# Binding the sheet edge of a TNase-like protein

The exposed edge of a β-sheet poses a particular chemical problem. Its backbone amides and carbonyls are already satisfied by water, so a binder must replace those hydrogen bonds in good geometry while fitting the side chains around them. Here the edge belonged to a TNase-like domain-containing protein from Rhodospirillales, and the binder was a 64-residue miniprotein. None of these binders was made or assayed; all structures and binding effects are predictions.

Target sequence: MIDGDTIEIHGTRIRLFGIDAPEGRQLCKDASGKDYRCGQKAAFALADHIGAGTVSCDARDIDRYGRTVAVCHLGAEDLNAWMVAQGWAVAYRHYSKDYVQQEDTAKSAKLGVWAGSFEWPWDWRHNN

Starting binder: QSKRFRYTVIVYPRSDPGGLPLILTLTRRRMSKKARRILKHLERIAREQNASDDYIVETIYEED

Folding the sequences together gives this model.
Amino acid sequence: MIDGDTIEIHGTRIRLFGIDAPEGRQLCKDASGKDYRCGQKAAFALADHIGAGTVSCDARDIDRYGRTVAVCHLGAEDLNAWMVAQGWAVAYRHYSKDYVQQEDTAKSAKLGVWAGSFEWPWDWRHNN
Amino acid sequence: QSKRFRYTVIVYPRSDPGGLPLILTLTRRRMSKKARRILKHLERIAREQNASDDYIVETIYEED
């Protein structure tokens, strides 16, 4: 498992389009101000949600690392949207505005990383 | 614009006969330079996985 915006199924790595999850080494603050491994927690939440289900991915791009960048579904459910709606990823507005509403909802409901405070994943990557 | 194409790669695990496949699809209205890049990338994934002892691969090409 790499992080909450990259999955590997049957030897194939797929980057989830239009979202950005905390990095695997990234720490966030929970509601009480304590550190937790939010990148790892995001990855586990996605894996638990997928379970043993069939994942279907619609390819949108290839990134500079050679990964397929896609919108993935579990049945009828958009997994990219689910990650943002649960507060385990943020909308990556530079690439798409598709998930802004899910982000607003997760923020208002204080879900996932919105329950406390966190550095934006792209800023964290820049600073680390 | 009047025509869509779809390329689908389906990957099945040999080691898990009860397991479910990964389905990877490209759907576009025209074969732009970017679409051709993605198509070639998916074809490469299909070839690599089909050469593997671990997976069975099915590919499907469709035009409307």
């Amino acid at each position: 498992m790499i992080d909450g915006d990259t999955i590997e199924i049957h030897g194939t790595r797929i980057r989830l389009f239009g979202i950005d999850a905390p990095e695997g080494r990234q720490l966030c603050k929970d509601a009480s101000g304590k550190d937790y491994r939010c990148g790892q927690k995001a990855a586990f939440a996605l894996a638990d949600h997928i379970g043993a289900g069939t994942v279907s991915c619609d390819a949108r791009d290839i990134d500079r690392y050679g990964r397929t960048v896609a919108v993935c579904h579990l049945g009828a459910e958009d997994l990219n949207a689910w990650m943002v709606a649960q507060g385990w990823a943020v909308a990556y507005r530079h690439y798409s505005k598709d998930y802004v509403q899910q982000e607003d909802t997760a923020k208002s409901a204080k879900l996932g990383v919105w329950a406390g405070s966190f550095e934006w994943p792209w800023d964290w990557r820049h600073n680390n | 614009q009047s025509k869509r194409f779809r390329y689908t790669v389906i990957v099945y695990p040999r080691s898990d006969p009860g397991g479910l496949p990964l389905i990877l699809t490209l759907t576009r209205r025209r074969m732009s330079k970017k679409a051709r890049r993605i198509l070639k990338h998916l074809e490469r994934i299909a070839r690599e996985q089909n050469a593997s002892d671990d997976y069975i691969v099915e590919t499907i090409y469709e035009e409307d």

In the starting model, the binder's second strand paired with target V55, C57 and A59. Its helix reached across to target D61, I62 and T68, while its first and third strands met the target's H10–G11 loop. Each new design was made from, and compared with, the working design, meaning the best so far.

## The helix and the paired strand

H41→F/L42→Y in the binder, compared with the starting design, was predicted to produce much looser binding. Binder H41 had hydrogen-bonded to target T68 and the backbone of G66. Phenylalanine lay against I62 and G66 but could make neither bond, while the tyrosine pressed on target A59 and T68, which leucine had only grazed. Lost polar bonds, added bulk or both may have been responsible.

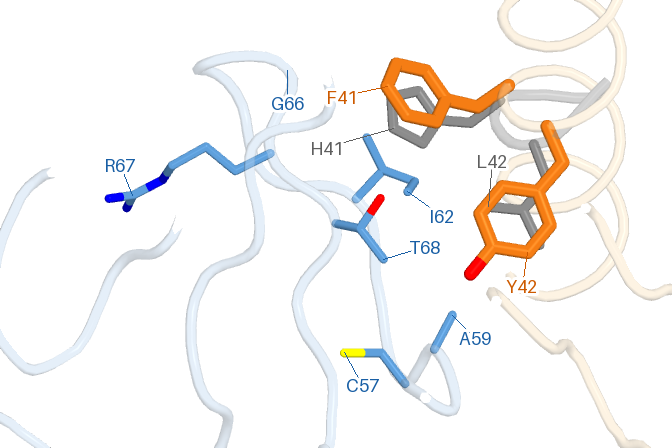
H41→F/L42→Y near target I62, G66 and T68, with old side chains gray, new ones orange and target residues blue. In every panel, a dashed line is a polar contact in that particular model; a bond that most other predictions lack is treated as absent in the text.

In this binder, I23→V/I45→H did not appreciably alter predicted binding, and was not kept. Valine preserved the backbone pairing with target V55 and C57, although it no longer reached T54. Histidine added a hydrogen bond to target T12, while binder H41 lost its bond to T68, so gains and losses may have cancelled.

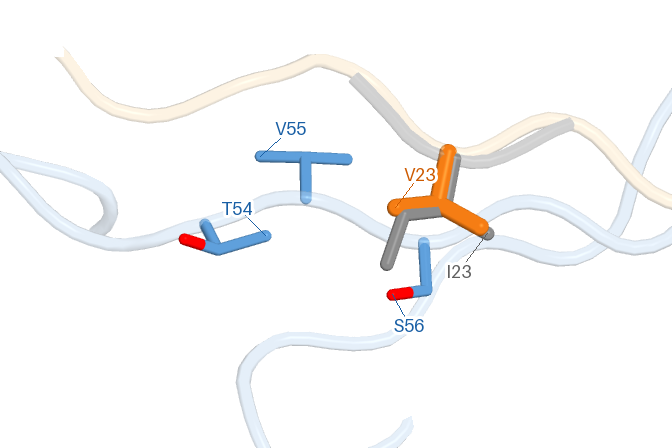
I23→V beside target T54, V55 and S56.

The V11→P/L22→D variant was judged far worse in predicted binding, and no reliable complex emerged. Binder V11 had rested on target H10, and L22 had nestled among target I9, T12, I14 and V55. Both changes were chemically risky: proline removes a strand's amide hydrogen, and aspartate brings charge into a mostly nonpolar patch.

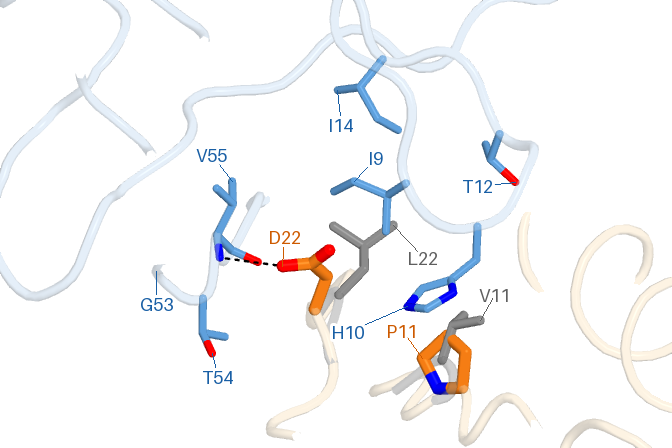
V11→P/L22→D with target I9, H10, T12, I14 and V55.

L26→I/R37→E had essentially no effect on modelled binding and was set aside. Binder residue 26 went from brushing target A59 to brushing D58, and residue 37 remained at the margin of target I62. Such glancing contact probably explains why even a charge reversal near target D61 was tolerated.

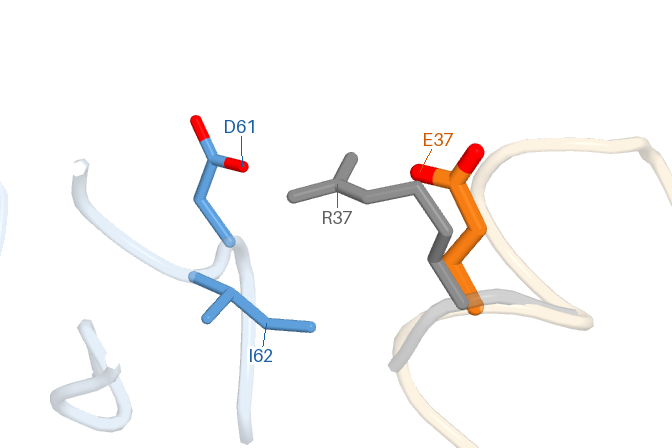
R37→E near target D61 and I62.

For L20→E/I23→P, the prediction was severely impaired binding, with no dependable placement on the target. Binder L20 had covered target A52 and G53, and I23 had paired with the backbone of V55 and C57. Proline cannot donate a backbone hydrogen bond, so it plausibly broke that pairing, though the glutamate may also have contributed.

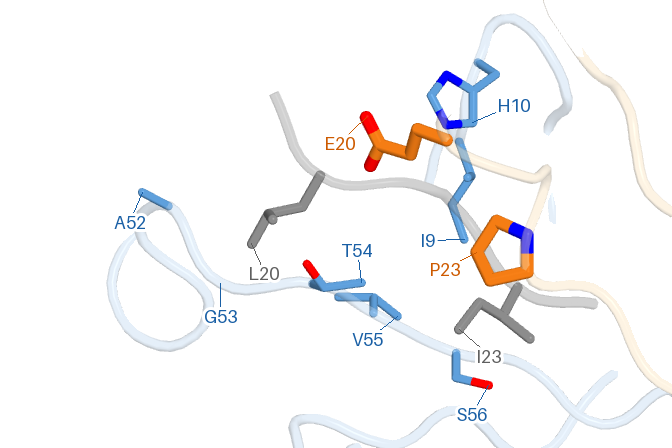
L20→E/I23→P along target A52 through S56.

L22→V/R37→Q produced looser predicted binding than the working design. Leucine had reached target I9, T12, I14 and V55, whereas the shorter valine reached only I9. Glutamine at binder position 37 stayed peripheral. Since that position had already tolerated glutamate, the underfilled nonpolar patch was the likelier cause.

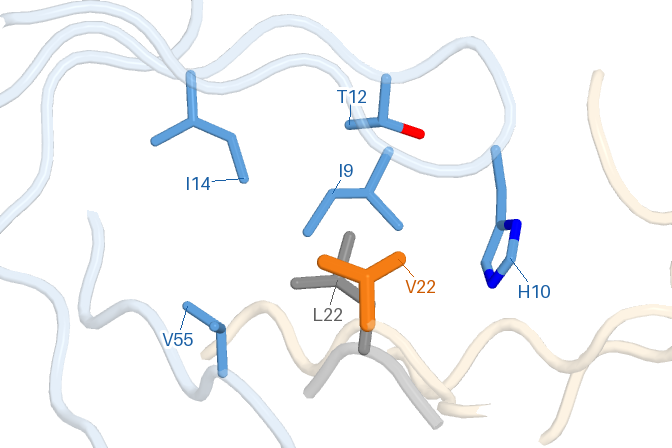
L22→V facing target I9, T12, I14 and V55.

## The first strand, the loop and their neighbors

In this binder, V11→I/T27→K boosted predicted binding, and the variant became the working design. Isoleucine sat against target H10 as valine had, and binder position 27 had no lasting target contact before or after. A larger β-branched side chain may have covered the histidine ring better, but the contacts did not reveal which mutation helped.

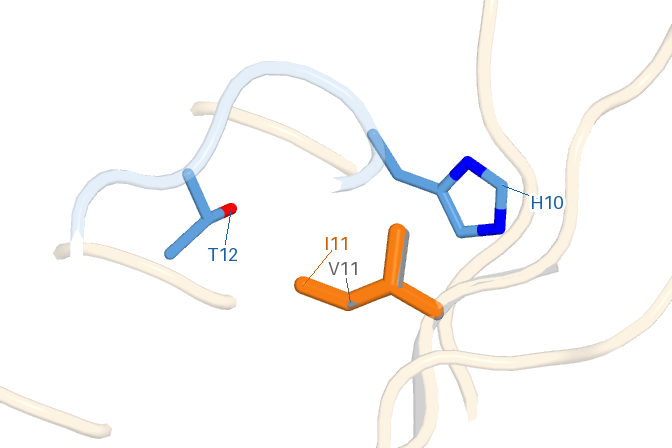
V11→I beside target H10 and T12.

The P13→D/T25→I variant was judged to bind better in the model, and both mutations were carried forward. Aspartate largely gave up proline's contact with target H10, while isoleucine retained threonine's backbone bonds to target C57 and A59. Binder L20 also shifted from target A52 toward T54. These contacts offered no clear explanation for the gain.

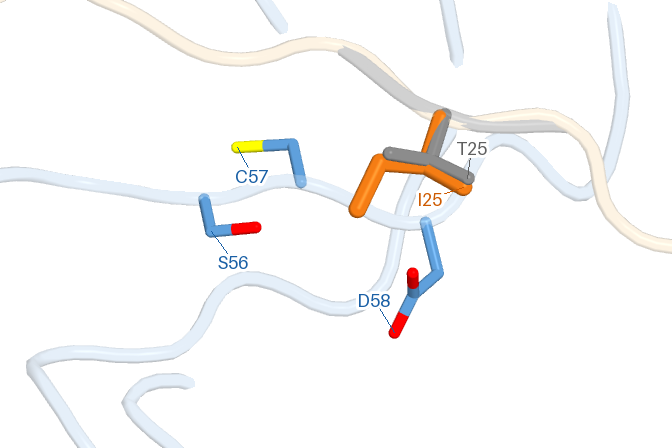
T25→I alongside target S56, C57 and D58.

S15→K/D16→N had no appreciable effect on computed binding and was not retained. Neither binder loop position engaged the target consistently, before or after, which fitted their indifference to added positive charge.

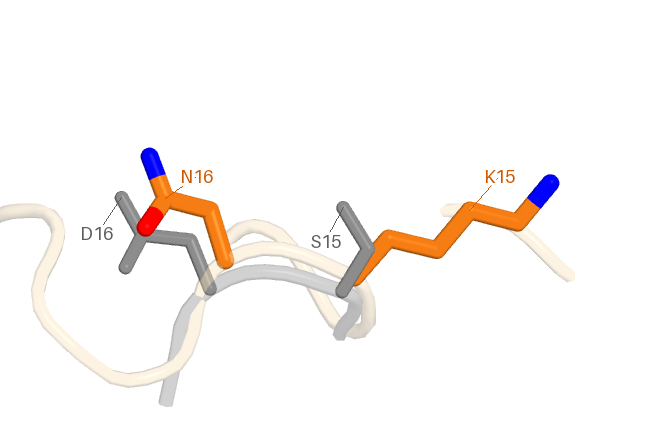
S15→K/D16→N, with no target residue close enough to draw.

For P21→S/L24→F, the model gave roughly unaltered binding, so the working design stayed. Serine replaced proline's packing on target T54 with a hydrogen bond and added backbone bonds to G53 and V55. Phenylalanine extended beyond target I14 to T12, C57 and T68. However, binder L20 moved off target G53 and T54, and I38 off target R60. New contacts did not guarantee a net gain.

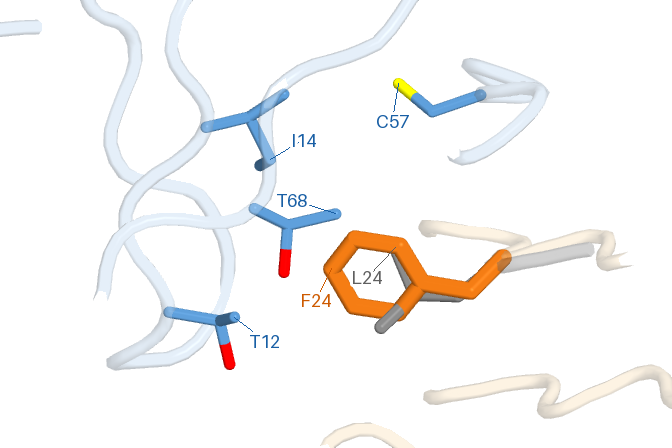
L24→F among target T12, I14, C57 and T68.

I11→L/L26→I, compared with the working design, produced much looser predicted binding. Leucine still lay on target H10, and binder residue 26 again drifted from target A59 toward D58. Binder R28 gained a salt bridge to target D58 but approached the like-charged R60. Because L26→I had been tolerated in an earlier pairing, suspicion fell on position 11, where a β-branched residue may support the strand better. The charge repulsion was another possibility.

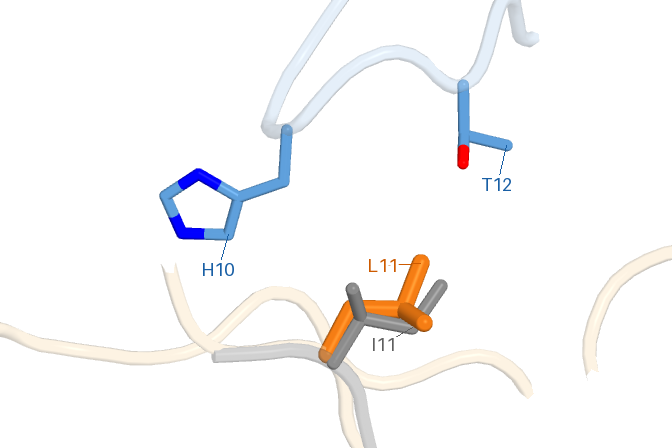
I11→L beside target H10 and T12.

## The polar flanks and the strand between them

In this binder, R28→I/K34→A sharply reduced predicted binding and left no credible bound arrangement. In the working design, binder R28 hydrogen-bonded to the backbone of target A59, and K34 formed a salt bridge with target D61. Neither new side chain could offer such polar interactions, although their separate costs were unresolved.

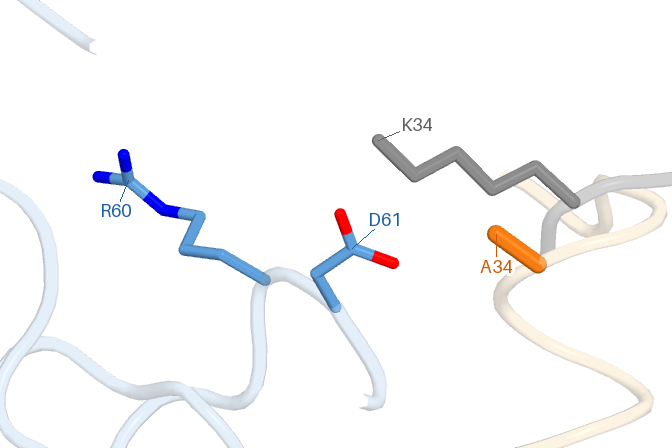
K34→A near target R60 and D61, with the variant laid onto the working design's pose.

The I23→M/Y55→F variant was judged worse in predicted binding. Methionine kept isoleucine's packing on target T54 and S56, as well as its backbone pairing. Phenylalanine still covered target H10 and G11 but lacked the hydroxyl for bonding to the G11 backbone. That missing bond was the visible difference, though losing β-branching at binder position 23 might also have mattered.

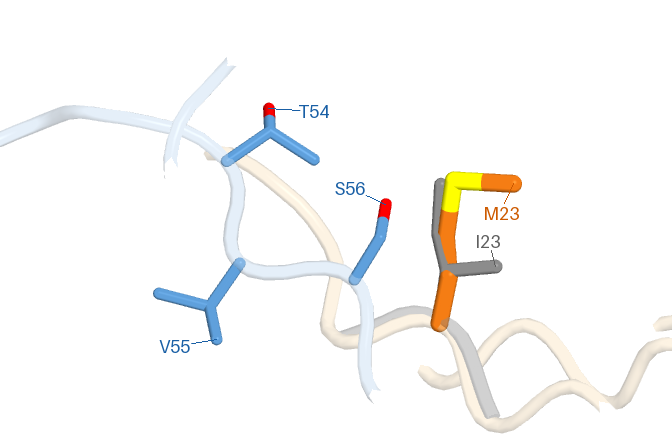
I23→M beside target T54, V55 and S56.

P21→R/R28→W greatly weakened predicted binding, and the model could not settle on a complex. Binder P21 had lain against target T54, and R28 had bonded to the A59 backbone. Both designs that replaced R28 had now lost their pose, which suggested a role for arginine there, but each carried a second mutation.

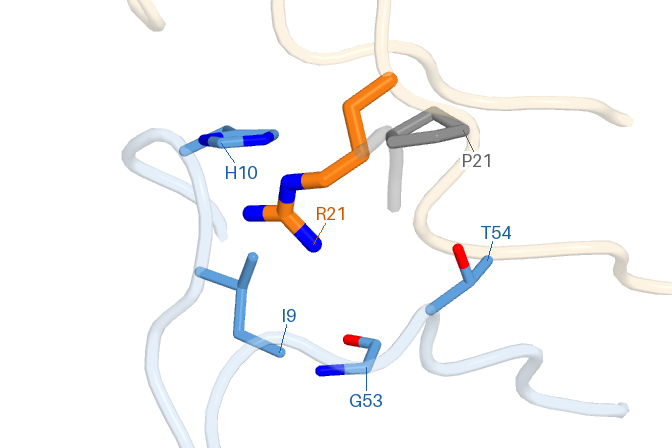
P21→R near target G53 and T54, with the variant laid onto the working design's pose.

For Q49→D/Y55→T, the model indicated impaired binding. Binder Q49 had hydrogen-bonded to target T12 and the backbone of H10 and G11, while binder Y55 had covered that loop and bonded to G11. The shorter replacements merely skimmed T12 and H10, respectively. They probably lacked the reach, and aspartate also lacks glutamine's ability to donate hydrogen bonds.

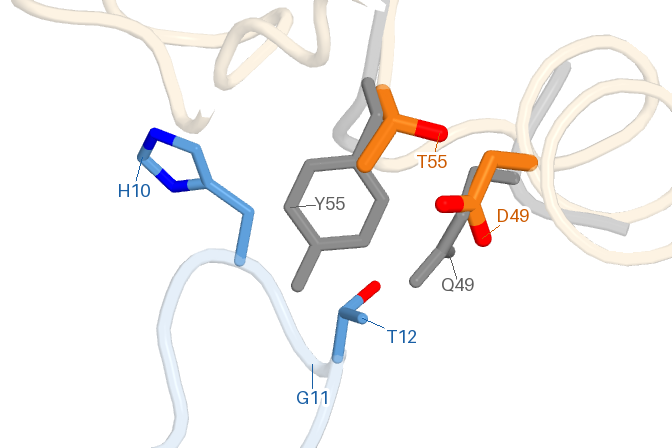
Q49→D/Y55→T at target H10, G11 and T12.

I11→P/I23→L produced far looser predicted binding than the working design, with no trustworthy docked structure. The binder's isoleucines had contacted target H10 and the T54–C57 stretch, respectively. As in the earlier design with proline at position 11, disruption of the first strand was plausible, but the leucine could not be cleared.

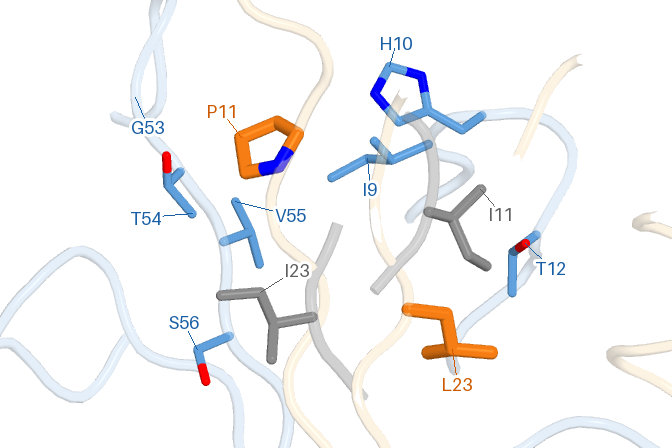
I11→P/I23→L near target H10 and T54 through S56, with the variant laid onto the working design's pose.

In this binder, L20→P/I60→K boosted predicted binding, and the pair was adopted into the working design. Proline kept the backbone hydrogen bond to target H10 and the packing on G53 and T54, and it restored contact with A52. In a loop, its ring may have fixed a useful conformation. Binder position 60 had no stable target contact either way, although an indirect benefit remained possible.

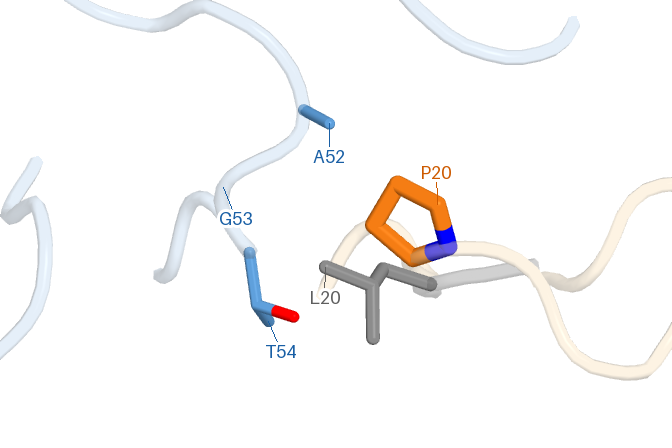
L20→P against target A52, G53 and T54.

The L42→V/Y55→G variant was judged far worse in predicted binding. Valine lost leucine's light touch on target A59 and T68, and glycine gave up all of tyrosine's contacts with target H10 and G11. Binder L22 and L24 also slipped off target I14. Uncovering the target loop probably hurt, and the flexible glycine may have loosened the binder's third strand.

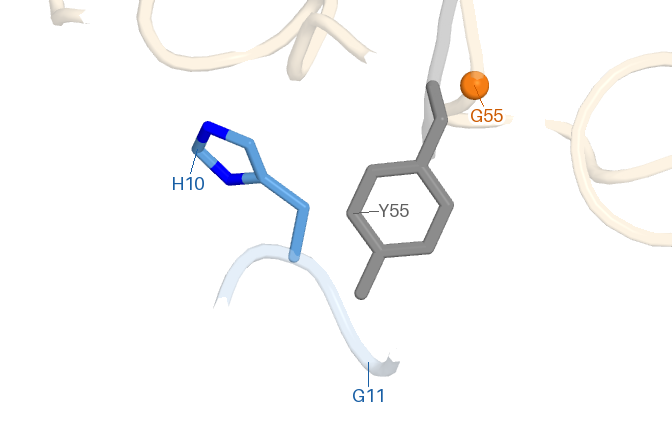
Y55→G opposite target H10 and G11.

## The interface as a whole

The best design combined V11→I, P13→D, L20→P, T25→I, T27→K and I60→K. It was predicted to bind far better than the starting design, with a confidently modelled interface.

Final binder: QSKRFRYTVIIYDRSDPGGPPLILILKRRRMSKKARRILKHLERIAREQNASDDYIVETKYEED

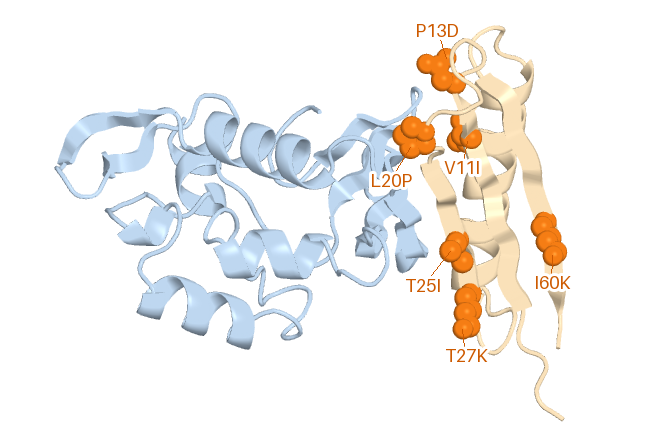
The final complex, with the target pale blue, the binder pale orange and side chains that differ from the start as orange spheres.

Because mutations came in pairs, preferences at single positions remain inferences. The predictions favored a binder strand that paired with target V55, C57 and A59 through β-branched residues at 23 and 25, with L22 long enough to fill the nonpolar patch around target I9, I14 and V55. Around the target's H10 loop, they favored isoleucine at binder position 11, proline at loop position 20, and the reach and hydrogen-bond donors of Q49 and Y55. On the other flank, they favored keeping binder R28 for the target A59 backbone, K34 for D61 and H41 for T68, with I38 lying against target I62.

The changes to avoid, on these predictions, were proline at binder strand positions 11 and 23, leucine at 11, a short or charged residue at 22, and any replacement that stripped the hydrogen-bonding groups from 28, 34, 41, 49 or 55.